Nanobody substitutions against an Achromobacter Imm8 family protein

The target is an Imm8 family immunity protein from Achromobacter, or possibly one domain of it. Its binding site spans helices, strands and loops, and mixes aromatic side chains with charged ones.

Target sequence: MKVLALKYLGFGNESLNSFAPDHPKNFCLWLDLSIGFLDEDDGDFFQVGICTPTWLAHQVSIRQVVVPRNLLIVEEFCFDVIKKKIEEIIMQSARDSGAESMAALSRYFSWEFDI

Starting nanobody sequence: QVQLQESGGGLVQPGGSLRLSCAASGSTSIIYQMGWYRQAPGKQREQVATIEKDGSTSYADSVKGRFTISRDNAKNTVYLQMNSLKPEDTAVYYCNAKLEINPFRRGQSWGQGTQVTVSS

In silico complex, binder last:
Amino acid sequence: MKVLALKYLGFGNESLNSFAPDHPKNFCLWLDLSIGFLDEDDGDFFQVGICTPTWLAHQVSIRQVVVPRNLLIVEEFCFDVIKKKIEEIIMQSARDSGAESMAALSRYFSWEFDI
Amino acid sequence: QVQLQESGGGLVQPGGSLRLSCAASGSTSIIYQMGWYRQAPGKQREQVATIEKDGSTSYADSVKGRFTISRDNAKNTVYLQMNSLKPEDTAVYYCNAKLEINPFRRGQSWGQGTQVTVSS
């Protein structure tokens, strides 16, 4: 199996290192990712939402039913915890081919070529 | 769904100008960012310029001062004005739209690309 690597992790035009939400226990923010094979410069673009149970509960109370996709749920914002989990998912998603690897990643992250 | 159609590519001499257009159709109210990316042969795709819903723009360092992104909200169209073109700008240019399908789901849409060739 080839090795997948996180090429980029950020929020809009900012690196996540310099960003934190105003309310660390009540938020939803969407991260931009670039993921590709370690030995290649190229990568595909993905997005993943990071949210808290408090934020989700509010959404459910407004909408009665939500059908979320590509969310990671955390109790509180912590950059290192979020990044470590993303990297863990990336490592576990590696397959023998690029196409299979992108399909595996798409189970967790919104892939740029998904509908 | 959102569909994107690029136009305006072509062949131009170094120092010349081109203006790319990207028309969005479909569920355009869910677009929160539009932008231009490019990919030269044998290279990875790179961001060129983006424009947010609030009008904020961002540019790659390699194009700052030469390229300008703008938007016509009435036509759901973004433009990339490319001035002082260099051979290094030769690439297929792709329009991208980032979509907020709802507060807990996001996606993207890509155009099919338009070729820009800068040759002396």

Every structure and outcome here comes from computation, with nothing measured. Numbering runs sequentially along each chain and follows no antibody scheme. Substitutions are always in the binder, and each mutant is built on and compared with the best design so far, the incumbent.

The first mutant carries F104->L in CDR3, where phenylalanine lies against target W55, Q59, R63, V66, V67 and P68. The predicted interaction keeps about the strength of the incumbent, which stays in place. Leucine retains target W55, V66 and P68 and adds a backbone hydrogen bond to R69, suggesting that a smaller hydrophobic side chain can cover the core of this patch.

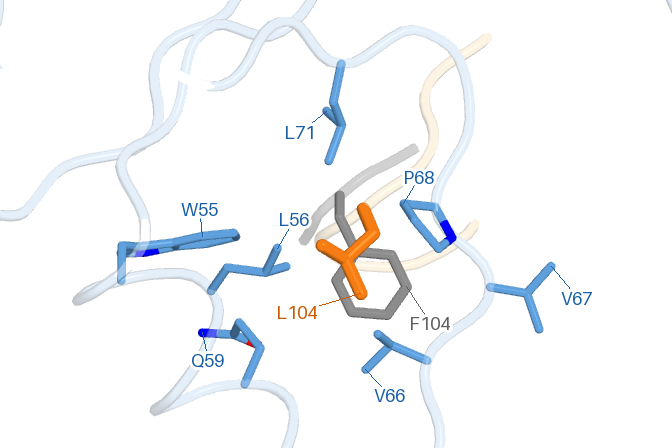
F104->L, with the old side chain gray, the new one orange, and target residues including W55, V66 and P68 blue. The close-ups each come from a single predicted structure, whose polar contacts are dashed; the description keeps to bonds found in a majority of the models.

K98->H and Q108->G together change a CDR3 lysine that pairs with target D32 and a glutamine resting on target E112. They likely make a far looser binder. No reliable pose emerges; losing the salt bridge is a plausible cost, but the two effects cannot be separated.

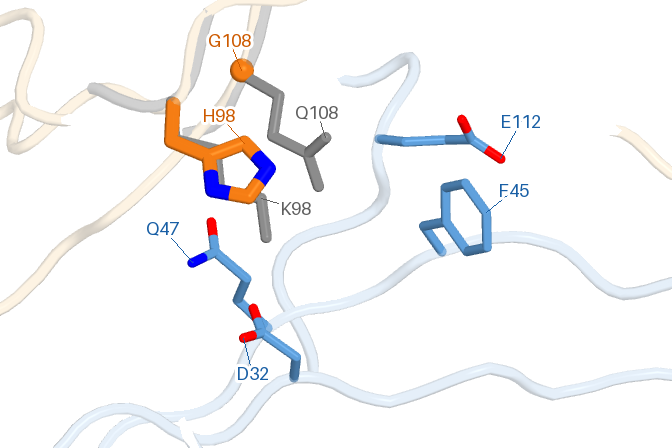
K98->H and Q108->G laid onto the earlier pose, beside target D32, F45, Q47 and E112.

P103->V and F104->H alter adjacent CDR3 residues that both touch target W55 and R63. The pair is predicted to render the binder much less potent at binding. The complex cannot be placed with confidence, perhaps because the loop loses both proline's rigidity and some hydrophobic surface.

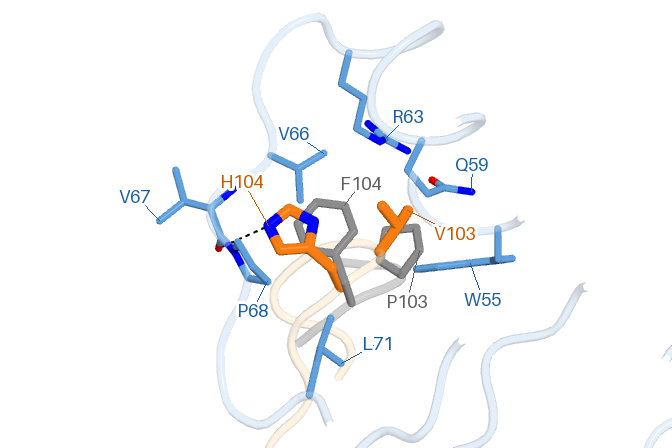
P103->V and F104->H near target W55, R63, V66 and P68.

S58->F replaces a CDR2 serine hydrogen-bonded to target N13, while N102->D changes a CDR3 residue with no stable contact. Computationally, this mutant binds more favorably and becomes the incumbent. Phenylalanine lies against target N13, and aspartate still finds no regular partner. Added packing may explain the gain, although neither substitution is tested alone.

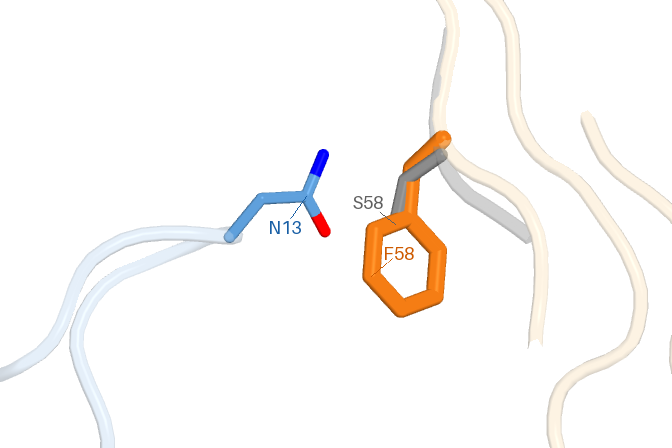
S58->F beside target N13.

Q108->R changes the CDR3 glutamine that rests on target E112. The modelled interaction gains strength, and the substitution is carried forward. Arginine forms a salt bridge with target D32 and lies along F45 and E112. A long, positive side chain probably suits this aromatic surface flanked by acids.

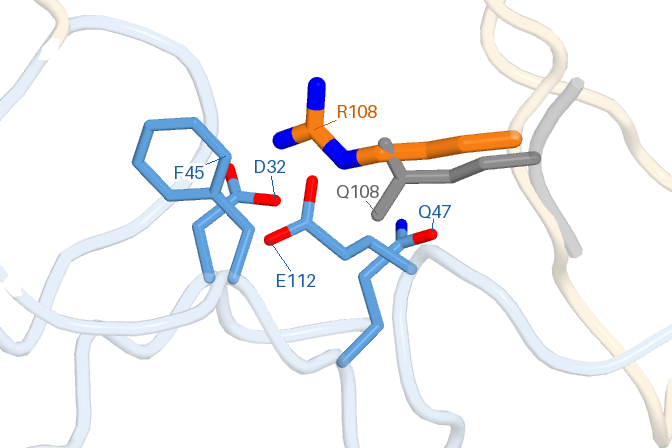
Q108->R among target D32, F45, Q47 and E112.

R106->N shortens a CDR3 residue whose side chain leans on target W30 and whose backbone hydrogen-bonds to target S110. It likely makes the binder far looser than the incumbent. There is no dependable pose to inspect, but asparagine may be too short to cover the tryptophan ring.

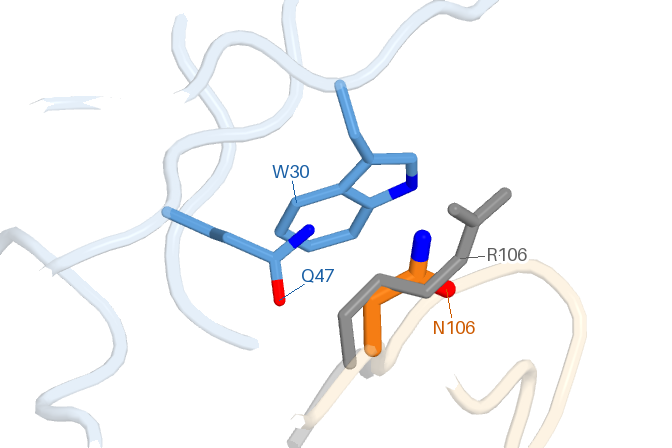
R106->N near target W30 and Q47.

R106->L puts a hydrophobic side chain in place of the same arginine on target W30. It is expected to render the binder much less potent at binding. The pose is again uncertain, and hydrophobicity alone appears unable to replace arginine, whose flat, charged end can stack on aromatic rings.

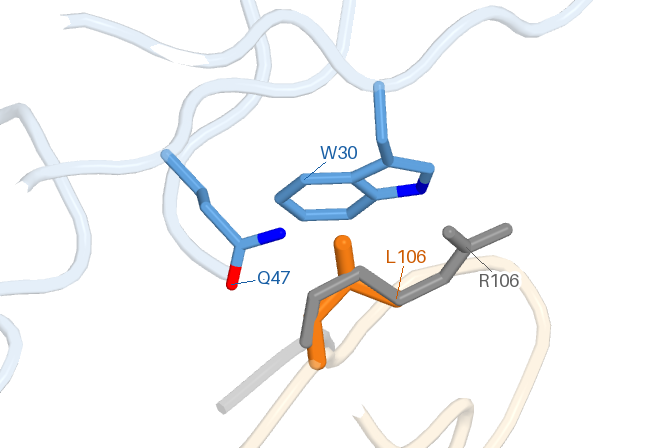
R106->L near target W30 and Q47.

T50->H changes a CDR2 residue that grazes target N13, and P103->Y replaces the proline against target W55 and R63. Computationally, the mutant binds less favorably than the incumbent. Histidine remains peripheral, while tyrosine keeps both of proline's partners and adds target Q59. These contacts do not explain the decline, though a less constrained loop might.

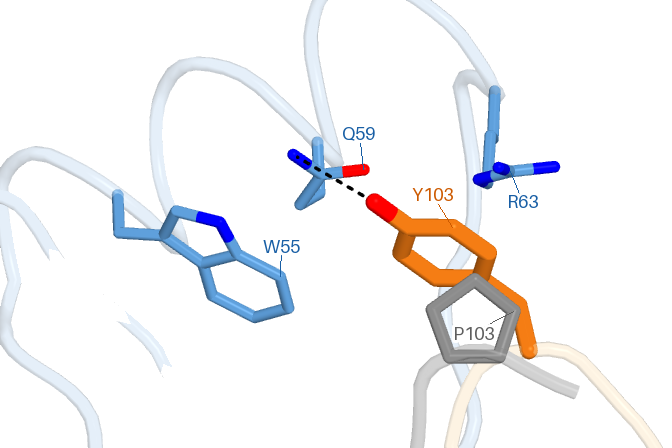
P103->Y beside target W55, Q59 and R63.

F104->K replaces the phenylalanine on the target patch around W55, now including L56, and R108->H replaces the arginine paired with target D32. The predicted interaction loses a great deal of strength, and no trustworthy pose remains. Putting a charge on a hydrophobic patch and removing one beside acids could each contribute.

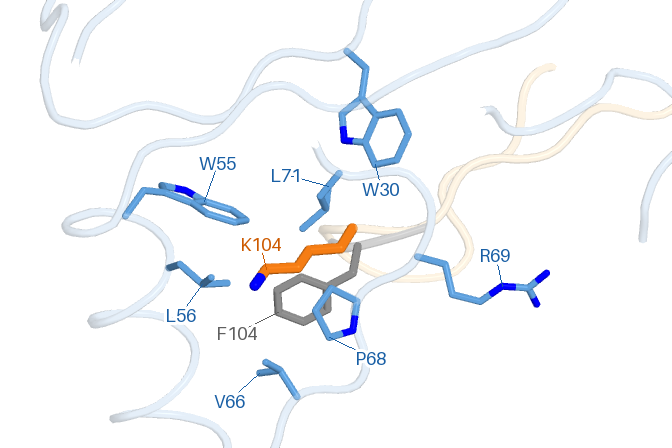
F104->K laid onto the earlier pose, near target W55, L56, V66 and P68.

P103->S alone changes the proline touching target W55 and R63. It likely makes a looser binder. Serine hydrogen-bonds to target R63, but proline's packing disappears, and binder R108 loses contact with target E112. The new bond seems a poor trade for a compact ring that also restrains the backbone.

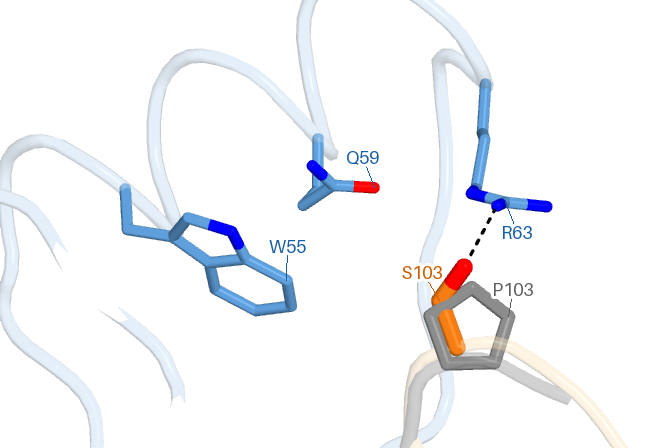
P103->S beside target W55, Q59 and R63.

G107->R adds a side chain to a CDR3 glycine that only brushes target Q47 and S110. It is predicted to render the binder more potent at binding, and this mutant becomes the incumbent. Arginine hydrogen-bonds to target S110 and the backbone of I115, and rests against D114. It also approaches the positive charge of target R69, while binder R105 ceases to do so. The added contacts apparently outweigh any repulsion.

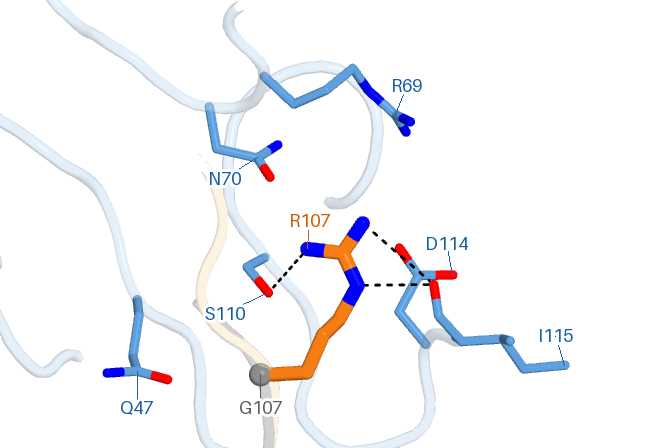
G107->R among target R69, S110, D114 and I115.

F104->G removes the ring from the target's W55 patch, and R105->Y replaces the neighboring arginine lying against target R69. Computationally, the pair binds far less favorably than the incumbent. Glycine makes backbone hydrogen bonds with target R69 and N70, and tyrosine touches V67 and hydrogen-bonds to R69. Binder D102 bonds to the backbone of target V67, while binder P103 trades target W55 for Q59 and V66. The new contacts seemingly cannot repay the lost hydrophobic packing.

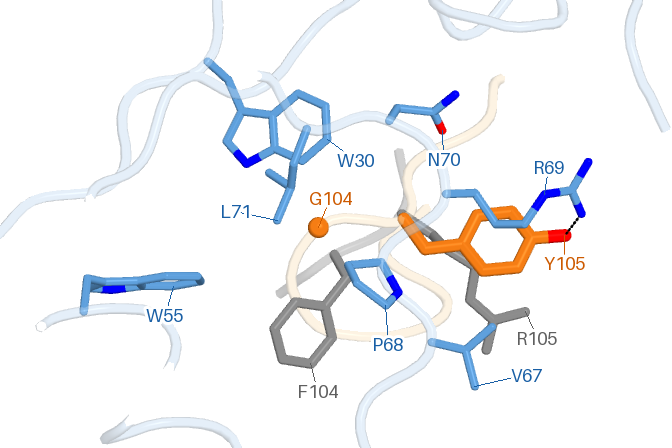
F104->G and R105->Y near target W55, V67, R69 and N70.

F104->G alone strips the same ring from target W55, L56, V66 and their neighbors. The modelled interaction loses much of its strength, with no well-defined pose. This substitution is thus enough for a large predicted loss, which supports the side chain's role as an anchor.

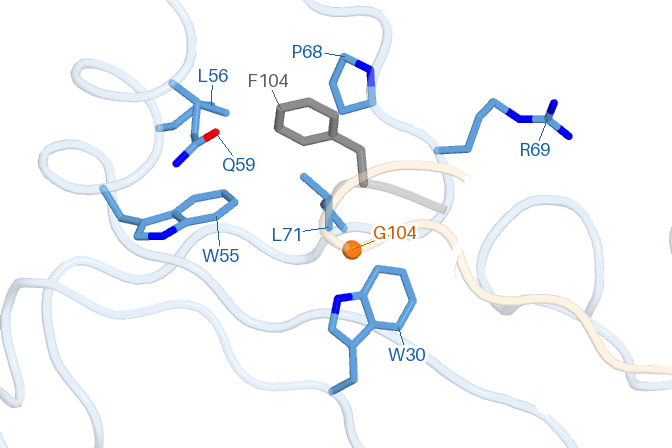
F104->G laid onto the earlier pose, near target W55, L56, Q59 and P68.

R106->H puts a small aromatic ring where arginine meets target W30. It likely makes the binder looser than the incumbent. Histidine both touches and hydrogen-bonds to target W30, and keeps the backbone bond to S110. Its flat ring may partly mimic arginine, which would explain a milder loss than with asparagine or leucine.

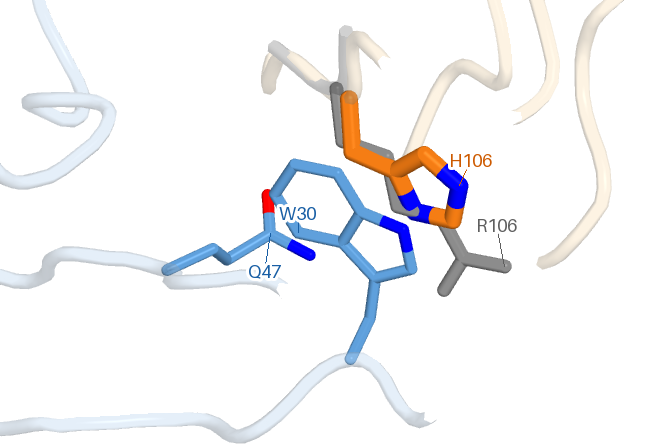
R106->H near target W30 and Q47.

F58->I changes the CDR2 ring on target N13, and F104->W enlarges the ring on the target's W55 patch. Together they are expected to render the binder much less potent at binding. Isoleucine still touches target N13. Tryptophan gains target L71 and a hydrogen bond to the V67 backbone but loses L56, and binder P103 leaves target R63. The larger ring may displace the loop, though F58->I could share the blame.

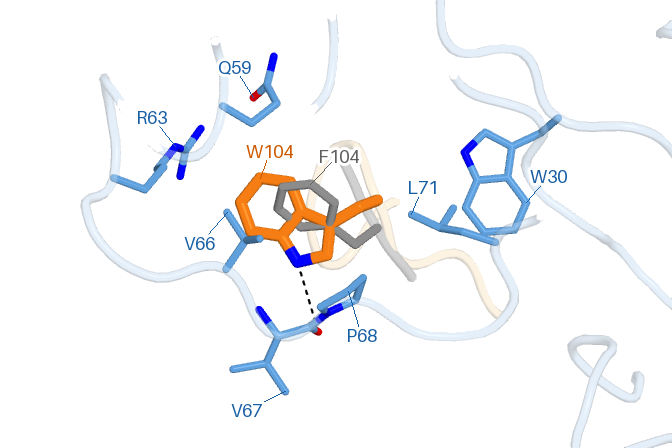
F104->W among target R63, V66, V67, P68 and L71.

R105->Y alone replaces the CDR3 arginine against target R69. The predicted interaction loses strength against the incumbent. Tyrosine keeps that contact, and binder F104 gains contacts with target R69 and L71. Binder R107, however, exchanges its bond to target S110 and its packing on D114 for a bond to the D114 backbone. That disturbance may be the cost, even though it eases the repulsion from target R69.

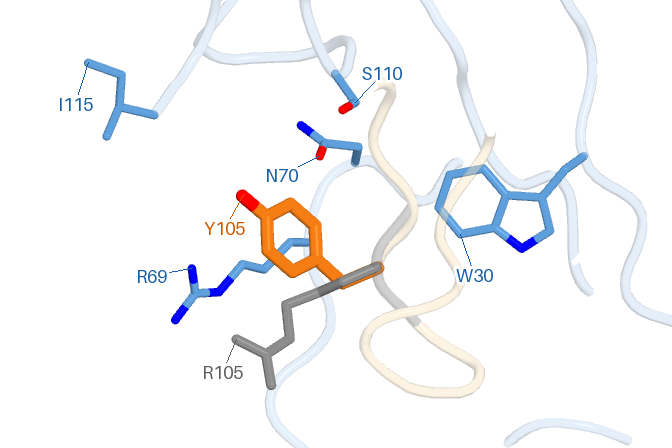
R105->Y near target R69, N70, S110 and I115.

R106->I places a branched hydrophobic residue where arginine lies on target W30. Computationally, it binds far less favorably than the incumbent. Contacts with target W30 and S110 persist, but despite some gains elsewhere, binder R108 loses target E112 and binder W110 loses target F113. As with the other replacements here, the likely reading is that arginine's reach, flatness and charge matter more than contact alone.

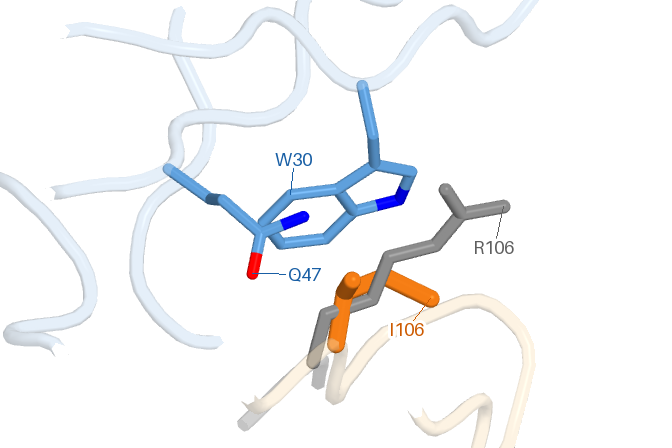
R106->I near target W30 and Q47.

The best design carries S58->F, N102->D, G107->R and Q108->R. It is predicted to bind far better than the starting nanobody, with a confidently modelled interface.

Final sequence: QVQLQESGGGLVQPGGSLRLSCAASGSTSIIYQMGWYRQAPGKQREQVATIEKDGSTFYADSVKGRFTISRDNAKNTVYLQMNSLKPEDTAVYYCNAKLEIDPFRRRRSWGQGTQVTVSS

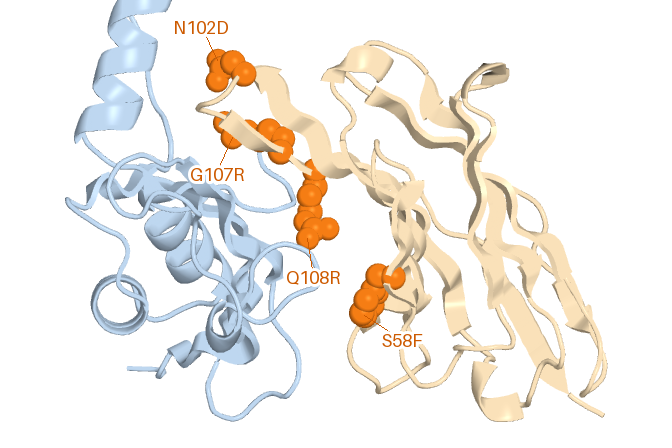
The whole final complex, with the target pale blue, the binder pale orange, and side chains that differ from the start as orange spheres.

The predictions favor a binder that works mainly through CDR3. They prefer proline at binder position 103 and a medium-sized hydrophobic residue at 104, phenylalanine or, on the starting background, leucine, against target W55, V66 and P68. Arginine is favored from binder position 105 through 108, facing target R69, W30, the S110 and D114 region, and F45 with E112, respectively. The salt bridge from binder R108 to target D32 comes and goes and is absent from the final model, where binder K98 still pairs with that acid.

Binder F58 and D102 are favored as a pair. Binder Y32, Y37, Q44, R45 and W110 supply further contacts, notably around target F45 and E112, but are never varied. The predictions argue against glycine at binder position 104, serine at 103, tyrosine at 105 and every replacement tried at 106. Histidine, lysine and tryptophan at 104 also look unfavorable, although that evidence comes only from double substitutions.